Reshaping a nanobody against a Lon proteolytic domain

The target was a Lon proteolytic domain-containing protein from Chlorellaceae: MPAGGVPKDGPSAGVTLAVALVSLFTGRCVRADTALTGELTLRGLVLPVGGVKEKVLAAKAAGMRQVILPSRNLKDVEMELTEEEKMGIILTPAERLDQVLRAAFDPPIGLIPAEVGYPVARL

The starting binder was a 116-residue nanobody: EVQLVESGGGLVQAGGSLRLFCAASGFTLSDYYVAWLRQAPGKRREWVALIDTDGFTDYADSVKDRFTISRDNAKNTVSLQMNSLKPEDTAIYFCARYSPGYGWLWGQGTQVTVSS

In silico complex, binder last:
Amino acid sequence: MPAGGVPKDGPSAGVTLAVALVSLFTGRCVRADTALTGELTLRGLVLPVGGVKEKVLAAKAAGMRQVILPSRNLKDVEMELTEEEKMGIILTPAERLDQVLRAAFDPPIGLIPAEVGYPVARL
Amino acid sequence: EVQLVESGGGLVQAGGSLRLFCAASGFTLSDYYVAWLRQAPGKRREWVALIDTDGFTDYADSVKDRFTISRDNAKNTVSLQMNSLKPEDTAIYFCARYSPGYGWLWGQGTQVTVSS
């Protein structure tokens, strides 16, 4: 393999879709006050997205208490939103799917060992 | 008390180097998303570099390949190595950690001045 290194990821799903599938297969509800954004690789990494300001403001307008967003998008929120715009909403950064799942469900989902990876194998 | 203290700022000629340090007390810095931000006079605060809890790093395009963020867990510090400094890098540099629900905890900042 001339390129070596990182294997090519196949089709990815958004964080929202992945969490919805986990919710369906575990029978557990996502927290009603929580919005999610981000793209997810097949290896379970959460990638940054565009338009994060608009997504945070929309979630706030919809009455959400928490937005789970890519950790790499926190800089965009700090640069793009005022303190008033950030009031009343908890921004929860995530780099990996397991972090998303811990924040999106109450109690947190622990369907895989925390040290080895992502929960979809038990679905 | 929980706080962050920046150090290492100063006056340096263009092309020079400077290393900033961010020391945490009252908490374990490696448990948090940590960033360096900067603010030049009359300008909006902008991000410079970040390091997450797993050690992933990222940089603003304007400083990429010139600045390096790193963490020393034994000393409970994060540092920013700044090479090939330019006058436009002149700013107050802040270290910050992020805590969901509480937002950013800021240090007081350290002044970096790059002369031509």
């Amino acid at each position: 393999m001339p390129a070596g290194g990182v294997p090519k990821d196949g089709p990815s799903a958004g964080v929202t879709l992945a969490v919805a599938l986990v919710s369906l297969f575990t029978g557990r509800c996502v927290r009603a006050d929580t919005a999610l954004t981000g793209e997810l690789t097949l290896r379970g990494l959460v990638l940054p997205v565009g338009g994060v300001k608009e997504k945070v403001l929309a979630a706030k307008a919809a009455g959400m208490r928490q937005v789970i967003l890519p950790s790499r998008n926190l800089k965009d929120v700090e640069m793009e939103l005022t303190e008033e715009e950030k009031m009343g909403i908890i921004l929860t950064p995530a780099e990996r799917l397991d972090q998303v799942l811990r924040a999106a469900f109450d109690p947190p989902i622990g369907l895989i060992p925390a040290e080895v990876g992502y929960p979809v194998a038990r679905l | 008390e929980v706080q962050l203290v920046e150090s290492g700022g100063g006056l340096v000629q263009a092309g020079g180097s400077l290393r900033l340090f961010c020391a945490a007390s009252g908490f374990t810095l490696s448990d948090y998303y940590v960033a360096w931000l900067r603010q030049a006079p009359g300008k909006r605060r902008e991000w410079v570099a970040l390091i997450d809890t797993d050690g992933f790093t990222d940089y603003a395009d304007s400083v990429k390949d010139r600045f390096t963020i790193s963490r020393d867990n034994a000393k409970n510090t994060v540092s920013l190595q700044m090479n090939s400094l330019k006058p436009e890098d002149t700013a107050i540099y802040f270290c910050a950690r992020y805590s969901p629900g509480y937002g950013w905890l800021w240090g007081q900042g350290t002044q970096v001045t790059v002369s031509s």

The site combined a helical stretch of the target, from S71 to M79, with a strand running from I90 to P93 and the charged loop residues E95 and R96. The nanobody met it with its framework and all three binding loops, or CDRs. Numbering is sequential along each chain and follows no antibody scheme.

Every structure and binding outcome here was predicted, and nothing was measured. Each mutant was built on the best design so far, the incumbent, and compared with it.

The first swap was Y33V in CDR1, where the tyrosine had rested against target S71. The mutant was predicted to be a better binder than the start and became the incumbent. Valine packed against target L74, while binder D52 and T53 both reached target E95. The smaller side chain probably let CDR2 settle closer.

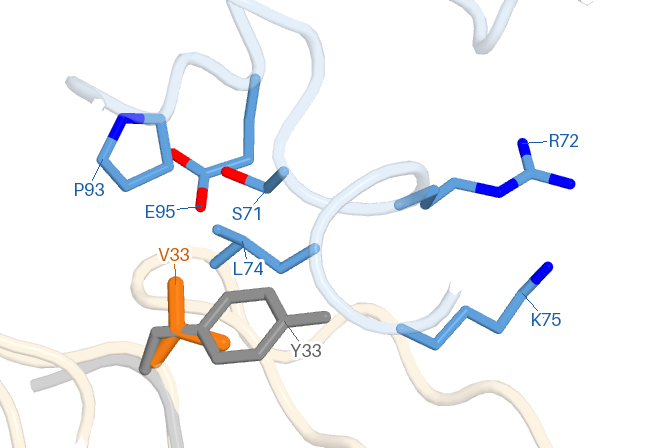
Y33V among target S71, L74, P93 and E95, with the old side chain gray, the new one orange and target residues blue. Throughout, dashed lines are the polar contacts of just the one model drawn; only those that persist from model to model count as bonds in the text.

G101Y replaced a CDR3 glycine that grazed target I90. This mutant was expected to bind less tightly than the incumbent and was dropped. It could not be placed reliably on the target, so its contacts offered no explanation.

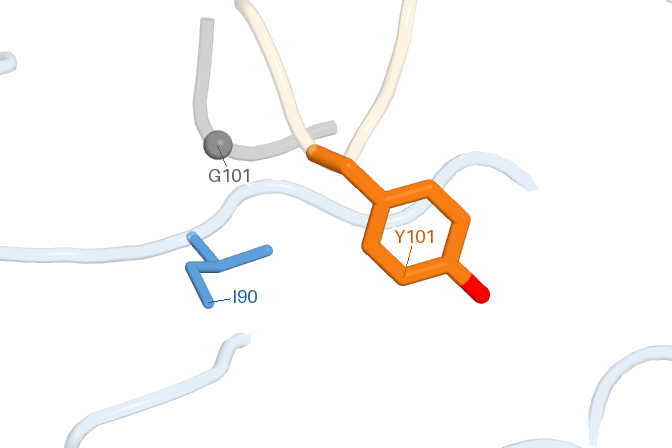
G101Y laid onto the earlier design's pose, beside target I90.

L50Q changed a CDR2 leucine that only brushed target S71. The swap made for a better predicted binder and was kept. Glutamine hydrogen-bonded to the backbone of target S71, and binder D52 gained a bond to the same serine. An amide likely suited this polar spot, since a leucine side chain cannot form hydrogen bonds.

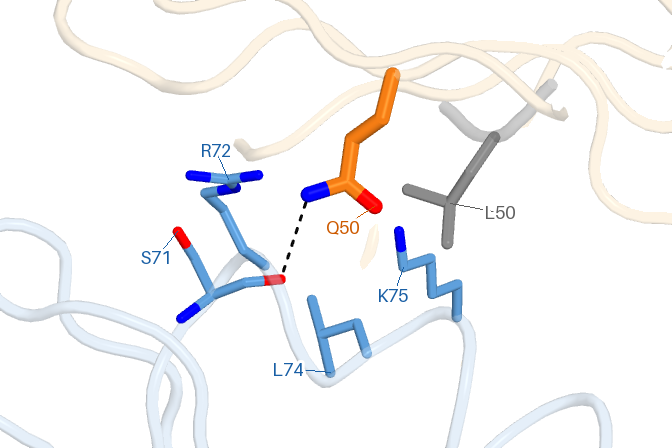
L50Q with target S71, R72, L74 and K75.

P100S removed a CDR3 proline lying lightly along target I90 to P93. The mutant was computed to be comparable to the incumbent, so proline stayed. Serine hydrogen-bonded to target T92, a gain perhaps offset by a more flexible loop.

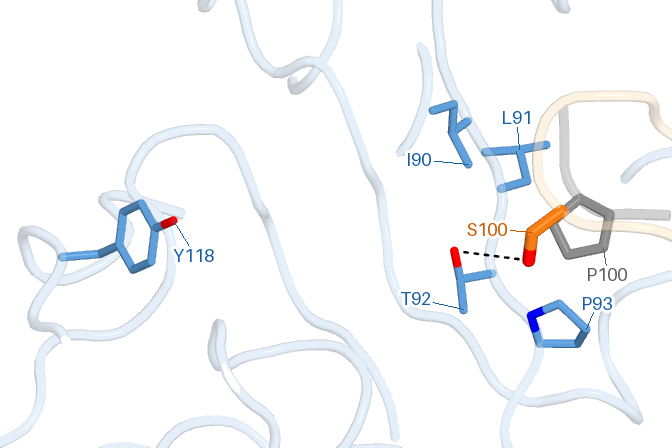
P100S with target I90, L91, T92 and P93.

V33F put an aromatic ring where valine packed against target L74. The model indicated impaired binding. Phenylalanine touched target S71 and L74, but the binder shifted, and its Q50, D52 and D54 lost hydrogen bonds to target S71 and E95. Bulk here appeared to dislodge CDR2.

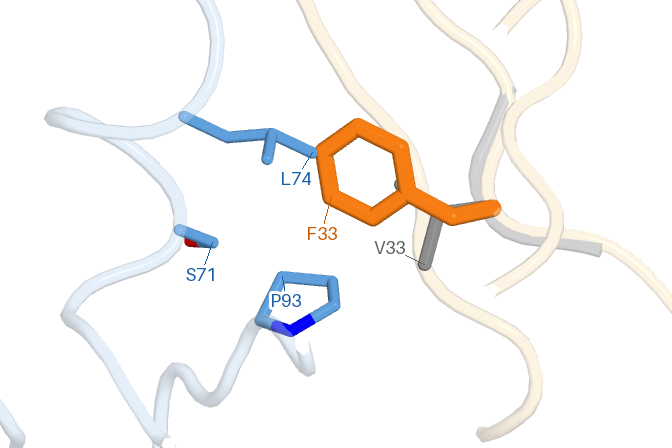
V33F with target S71, L74 and P93, the old binder laid onto the new pose.

F56N/Y102M changed a CDR2 ring that leaned on target R72 and a CDR3 tyrosine with no stable contact. In the prediction it performed on par with the incumbent, and it was not kept. Neither new residue held on to the target. Two CDR2 hydrogen bonds disappeared, while binder W104 gained packing against target E78, possibly in compensation.

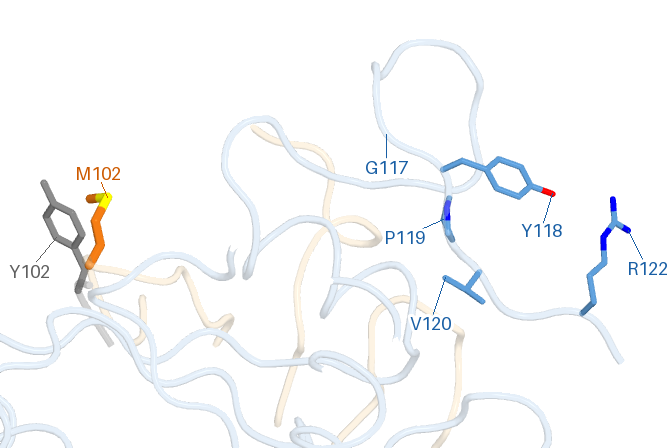
Y102M with target G117, Y118, P119, V120 and R122.

F56Y/W104S altered the same ring on target R72, along with a CDR3 tryptophan that packed against target L74 and hydrogen-bonded to E78. This was predicted to be a far better binder, and both swaps were carried forward. Y56 still lay against target R72, while S104 made no lasting contact.

The surrounding interface rearranged. Binder V33 moved from target L74 to P93, binder Q50 picked up L74, binder W47 reached target E78, and binder Y98 let go of target L91. Removing the tryptophan may have allowed a closer fit, but neither swap was tested alone.

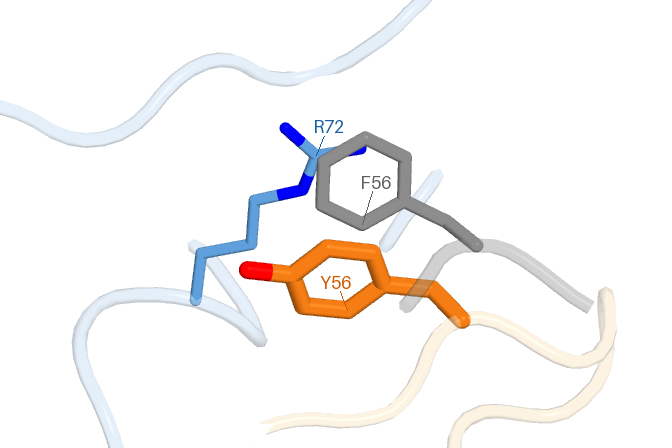
F56Y beside target R72.

D52H replaced a CDR2 aspartate that hydrogen-bonded to target S71 and sat against E95, despite their shared negative charge. The mutant was expected to bind less tightly. Histidine packed against target S71, R72 and E95 without that bond, and binder V33, W47 and Q50 each lost a contact. The aspartate's compact fit seemingly outweighed the repulsion.

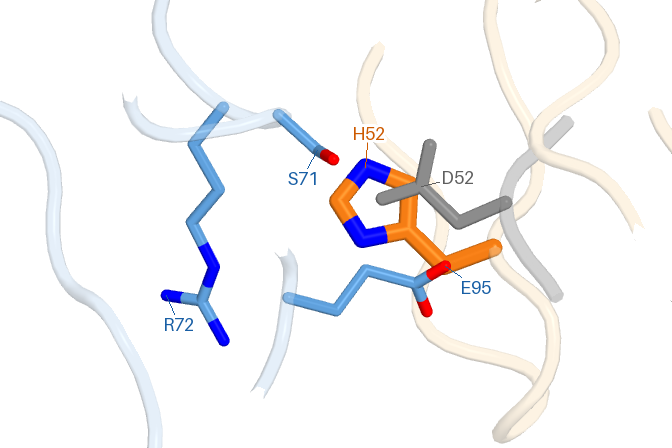
D52H with target S71, R72 and E95.

D52Y/Y56L changed that aspartate between target S71 and E95, plus the tyrosine on target R72. The pair made for a far worse predicted binder. Y52 packed against target S71 and R72 but lacked the hydrogen bond, and L56 scarcely reached R72. Crowding at position 52 was a plausible cause, though the two effects could not be separated.

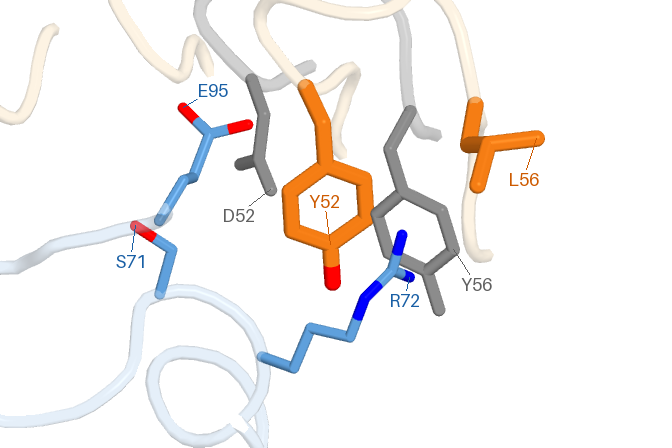
D52Y/Y56L with target S71, R72 and E95.

S99Y/G103D altered two CDR3 residues that skimmed target I90, with the serine also brushing T92. The computed result was a far weaker hit than the incumbent. Binder Y99 only grazed target P93 and R102, and D103 found no steady partner. The loop may have tolerated the added bulk or charge poorly, but the contacts did not explain so large a drop.

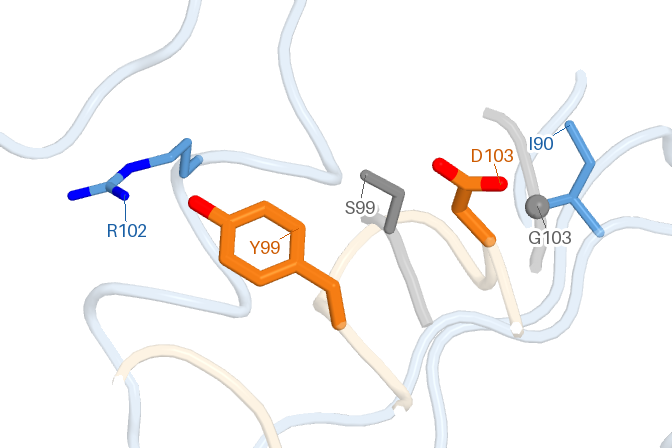
S99Y/G103D with target I90 and R102.

S99A/G101Y changed the serine near target I90 and T92, and the glycine whose backbone now hydrogen-bonded to target Q66. The model indicated improved binding, and this mutant became the incumbent. A99 kept the light contacts. Y101 retained the backbone bond, packed against target R31, D33 and R65, and hydrogen-bonded to the latter two. Since G101Y alone had hurt earlier, any benefit probably depended on A99 or on the swaps adopted in between.

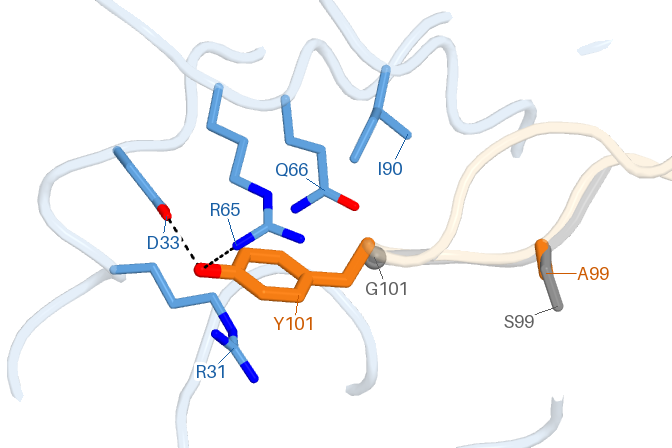
S99A/G101Y with target R31, D33, R65, Q66 and I90.

D54T/Y101G took that tyrosine off target R31, D33 and R65, and replaced a CDR2 aspartate whose backbone bonded to the like-charged target E95. It was predicted to perform worse than the incumbent. T54 packed against target E95 and G101 kept only the Q66 bond, while binder D52 and T53 each lost a hydrogen bond. Either loop could have been responsible.

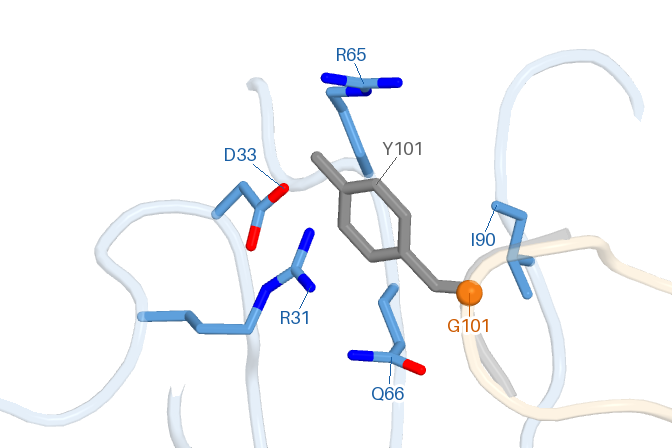
Y101G with target R31, D33, R65 and Q66.

Y32F removed the hydroxyl from a CDR1 tyrosine with no consistent target contact. The mutant was modelled as an equally good binder, and the incumbent stayed. Phenylalanine touched target V116, a contact apparently too peripheral to matter.

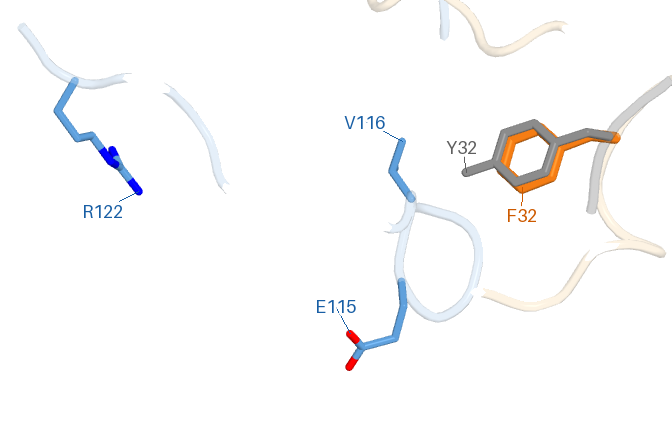
Y32F with target E115, V116 and R122.

V33Y/Y101G restored two starting residues, replacing the valine on target P93 and the tyrosine on target R31, D33 and R65. It was expected to bind far less tightly. Y33 hydrogen-bonded to target S71 and the E95 backbone, yet binder W47, Q50 and T53 each lost a contact, and G101 held only target Q66. As with phenylalanine, a ring at position 33 may have cost its neighbours more than it added.

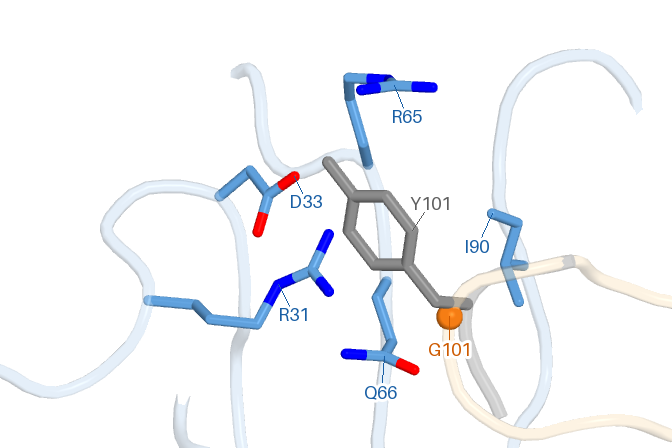
The Y101G half of the pair, with target R31, D33, R65 and Q66.

Y101G/Y102Q replaced two adjacent tyrosines, the first on target R31, D33 and R65 and the second just reaching target I90. The pair left predicted binding about unchanged and was not adopted. The G101 backbone bonded to target T92 as well as Q66, and Q102 still brushed I90. That extra bond may have made up for the missing ring.

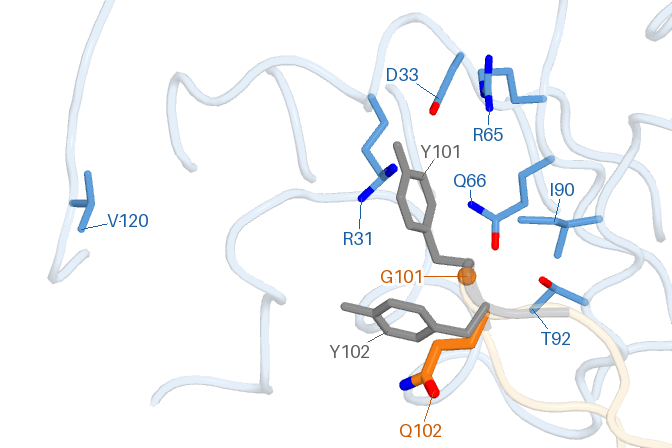
Y101G/Y102Q with target R31, D33, R65, Q66, I90 and T92.

V33Y/T53A changed the valine on target P93 and a CDR2 threonine that hydrogen-bonded to target E95 and Q99. It was computed to be a far weaker hit. Y33 contacted target S71, L74 and P93, but A53 had no stable partner, and binder R44, Q50 and D52 each lost an interaction. Both the bulky ring and the missing hydroxyl could have contributed.

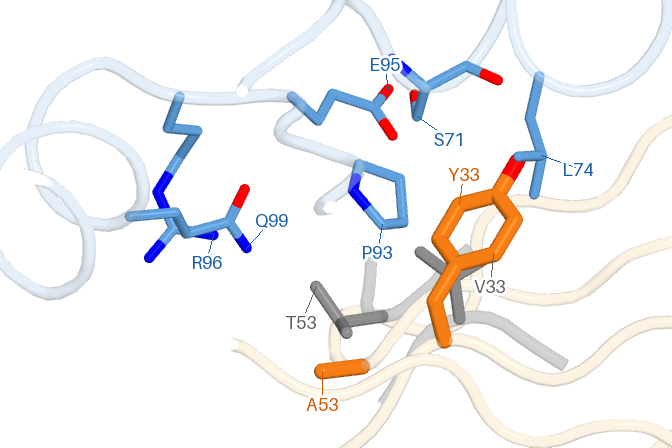
V33Y/T53A with target S71, L74, P93, E95, R96 and Q99.

Y56M replaced the ring resting on target R72. The model indicated essentially unaltered binding, so tyrosine stayed. Methionine made no persistent contact, suggesting that packing against R72 contributed little.

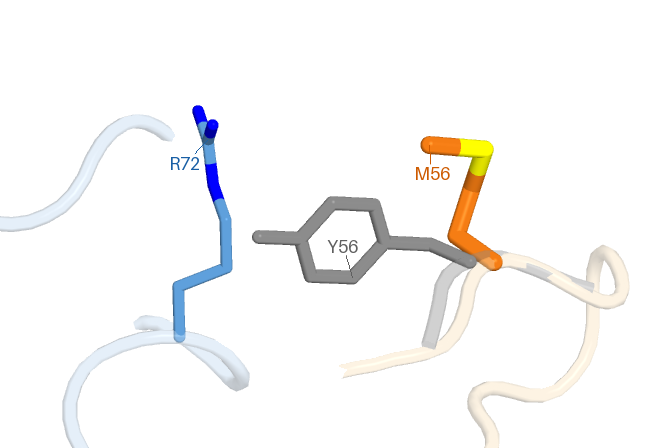
Y56M beside target R72.

Y101G/Y102I again exchanged the tyrosine on target R31, D33 and R65 and its neighbour near target I90. It was predicted to perform on par with the incumbent and was set aside. I102 skimmed target I90, and the G101 backbone bonded to target Q66 and T92, again a possible substitute for the ring's contacts.

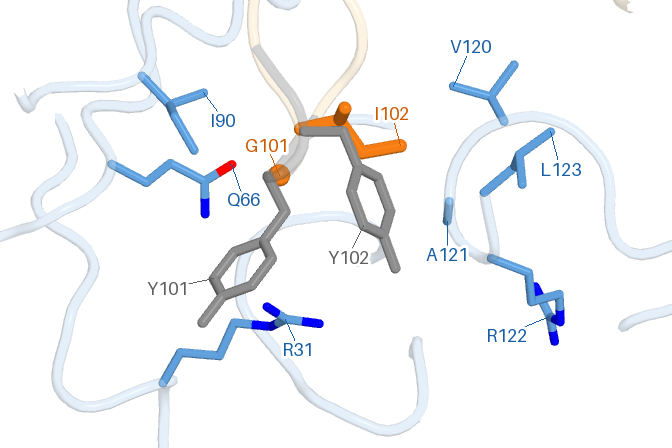
Y101G/Y102I with target R31, Q66, I90 and V120 to L123.

D52K reversed the charge of the aspartate that bonded to target S71 beside E95. The mutant was predicted to be a worse binder. Lysine packed against both residues but came close to the positive target R72. Binder Q50 and Y56 lost packing, and binder D58 lost its salt bridge to target K75. The swap seemed to trade one repulsion for another while giving up a hydrogen bond.

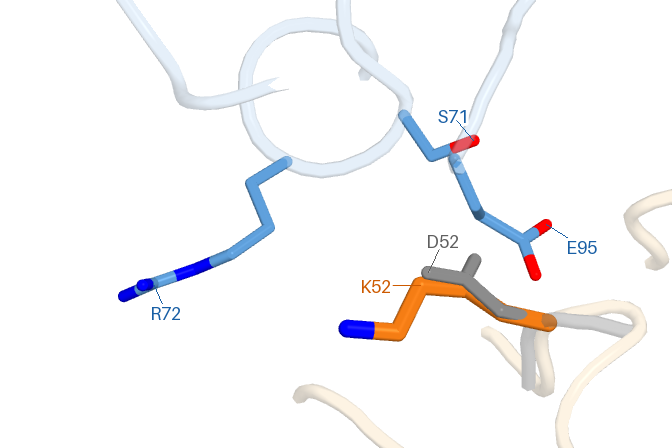
D52K with target S71, R72 and E95.

The best design overall was Y33V/L50Q/F56Y/S99A/G101Y/W104S, which had a confidently modelled interface and was predicted to bind far better than the start: EVQLVESGGGLVQAGGSLRLFCAASGFTLSDYVVAWLRQAPGKRREWVAQIDTDGYTDYADSVKDRFTISRDNAKNTVSLQMNSLKPEDTAIYFCARYAPYYGSLWGQGTQVTVSS

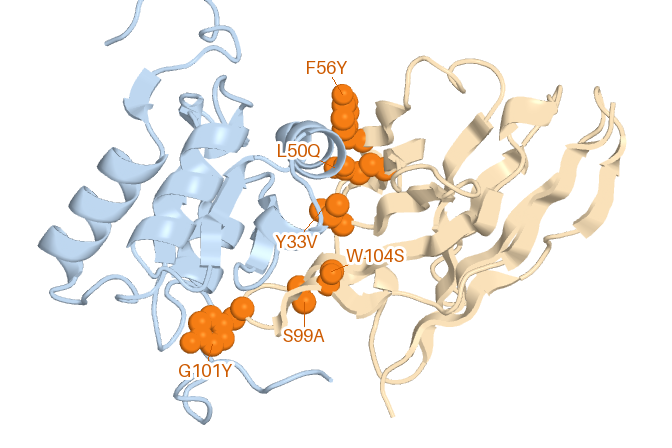
The final complex, with the target pale blue, the binder pale orange and side chains that differ from the start as orange spheres.

Against this target, the predictions favored a compact, polar CDR2. Binder Q50 and D52 hydrogen-bonded to target S71, while T53 and the D54 backbone engaged target E95. A small hydrophobic valine at binder position 33 appeared to leave room for that network. On the target's helical stretch, binder W47 and Y98 supplied aromatic packing, and binder D58 and R45 formed salt bridges with target K75 and E83.

In CDR3, the predictions favored small residues at 99 and 104, although each arrived with a second swap. Binder Y101 could reach target R31, D33 and R65, but glycine served about as well when position 102 also changed. Positions 32, 56 and 100 each tolerated a substitution.

The changes to avoid, by these predictions, were aromatic rings at binder position 33, larger or positive residues at 52, and tyrosine at 99 combined with aspartate at 103. At 33 and 52, bigger side chains made contacts of their own while their neighbours lost others, and the predictions favored the smaller residues that kept the shared network intact.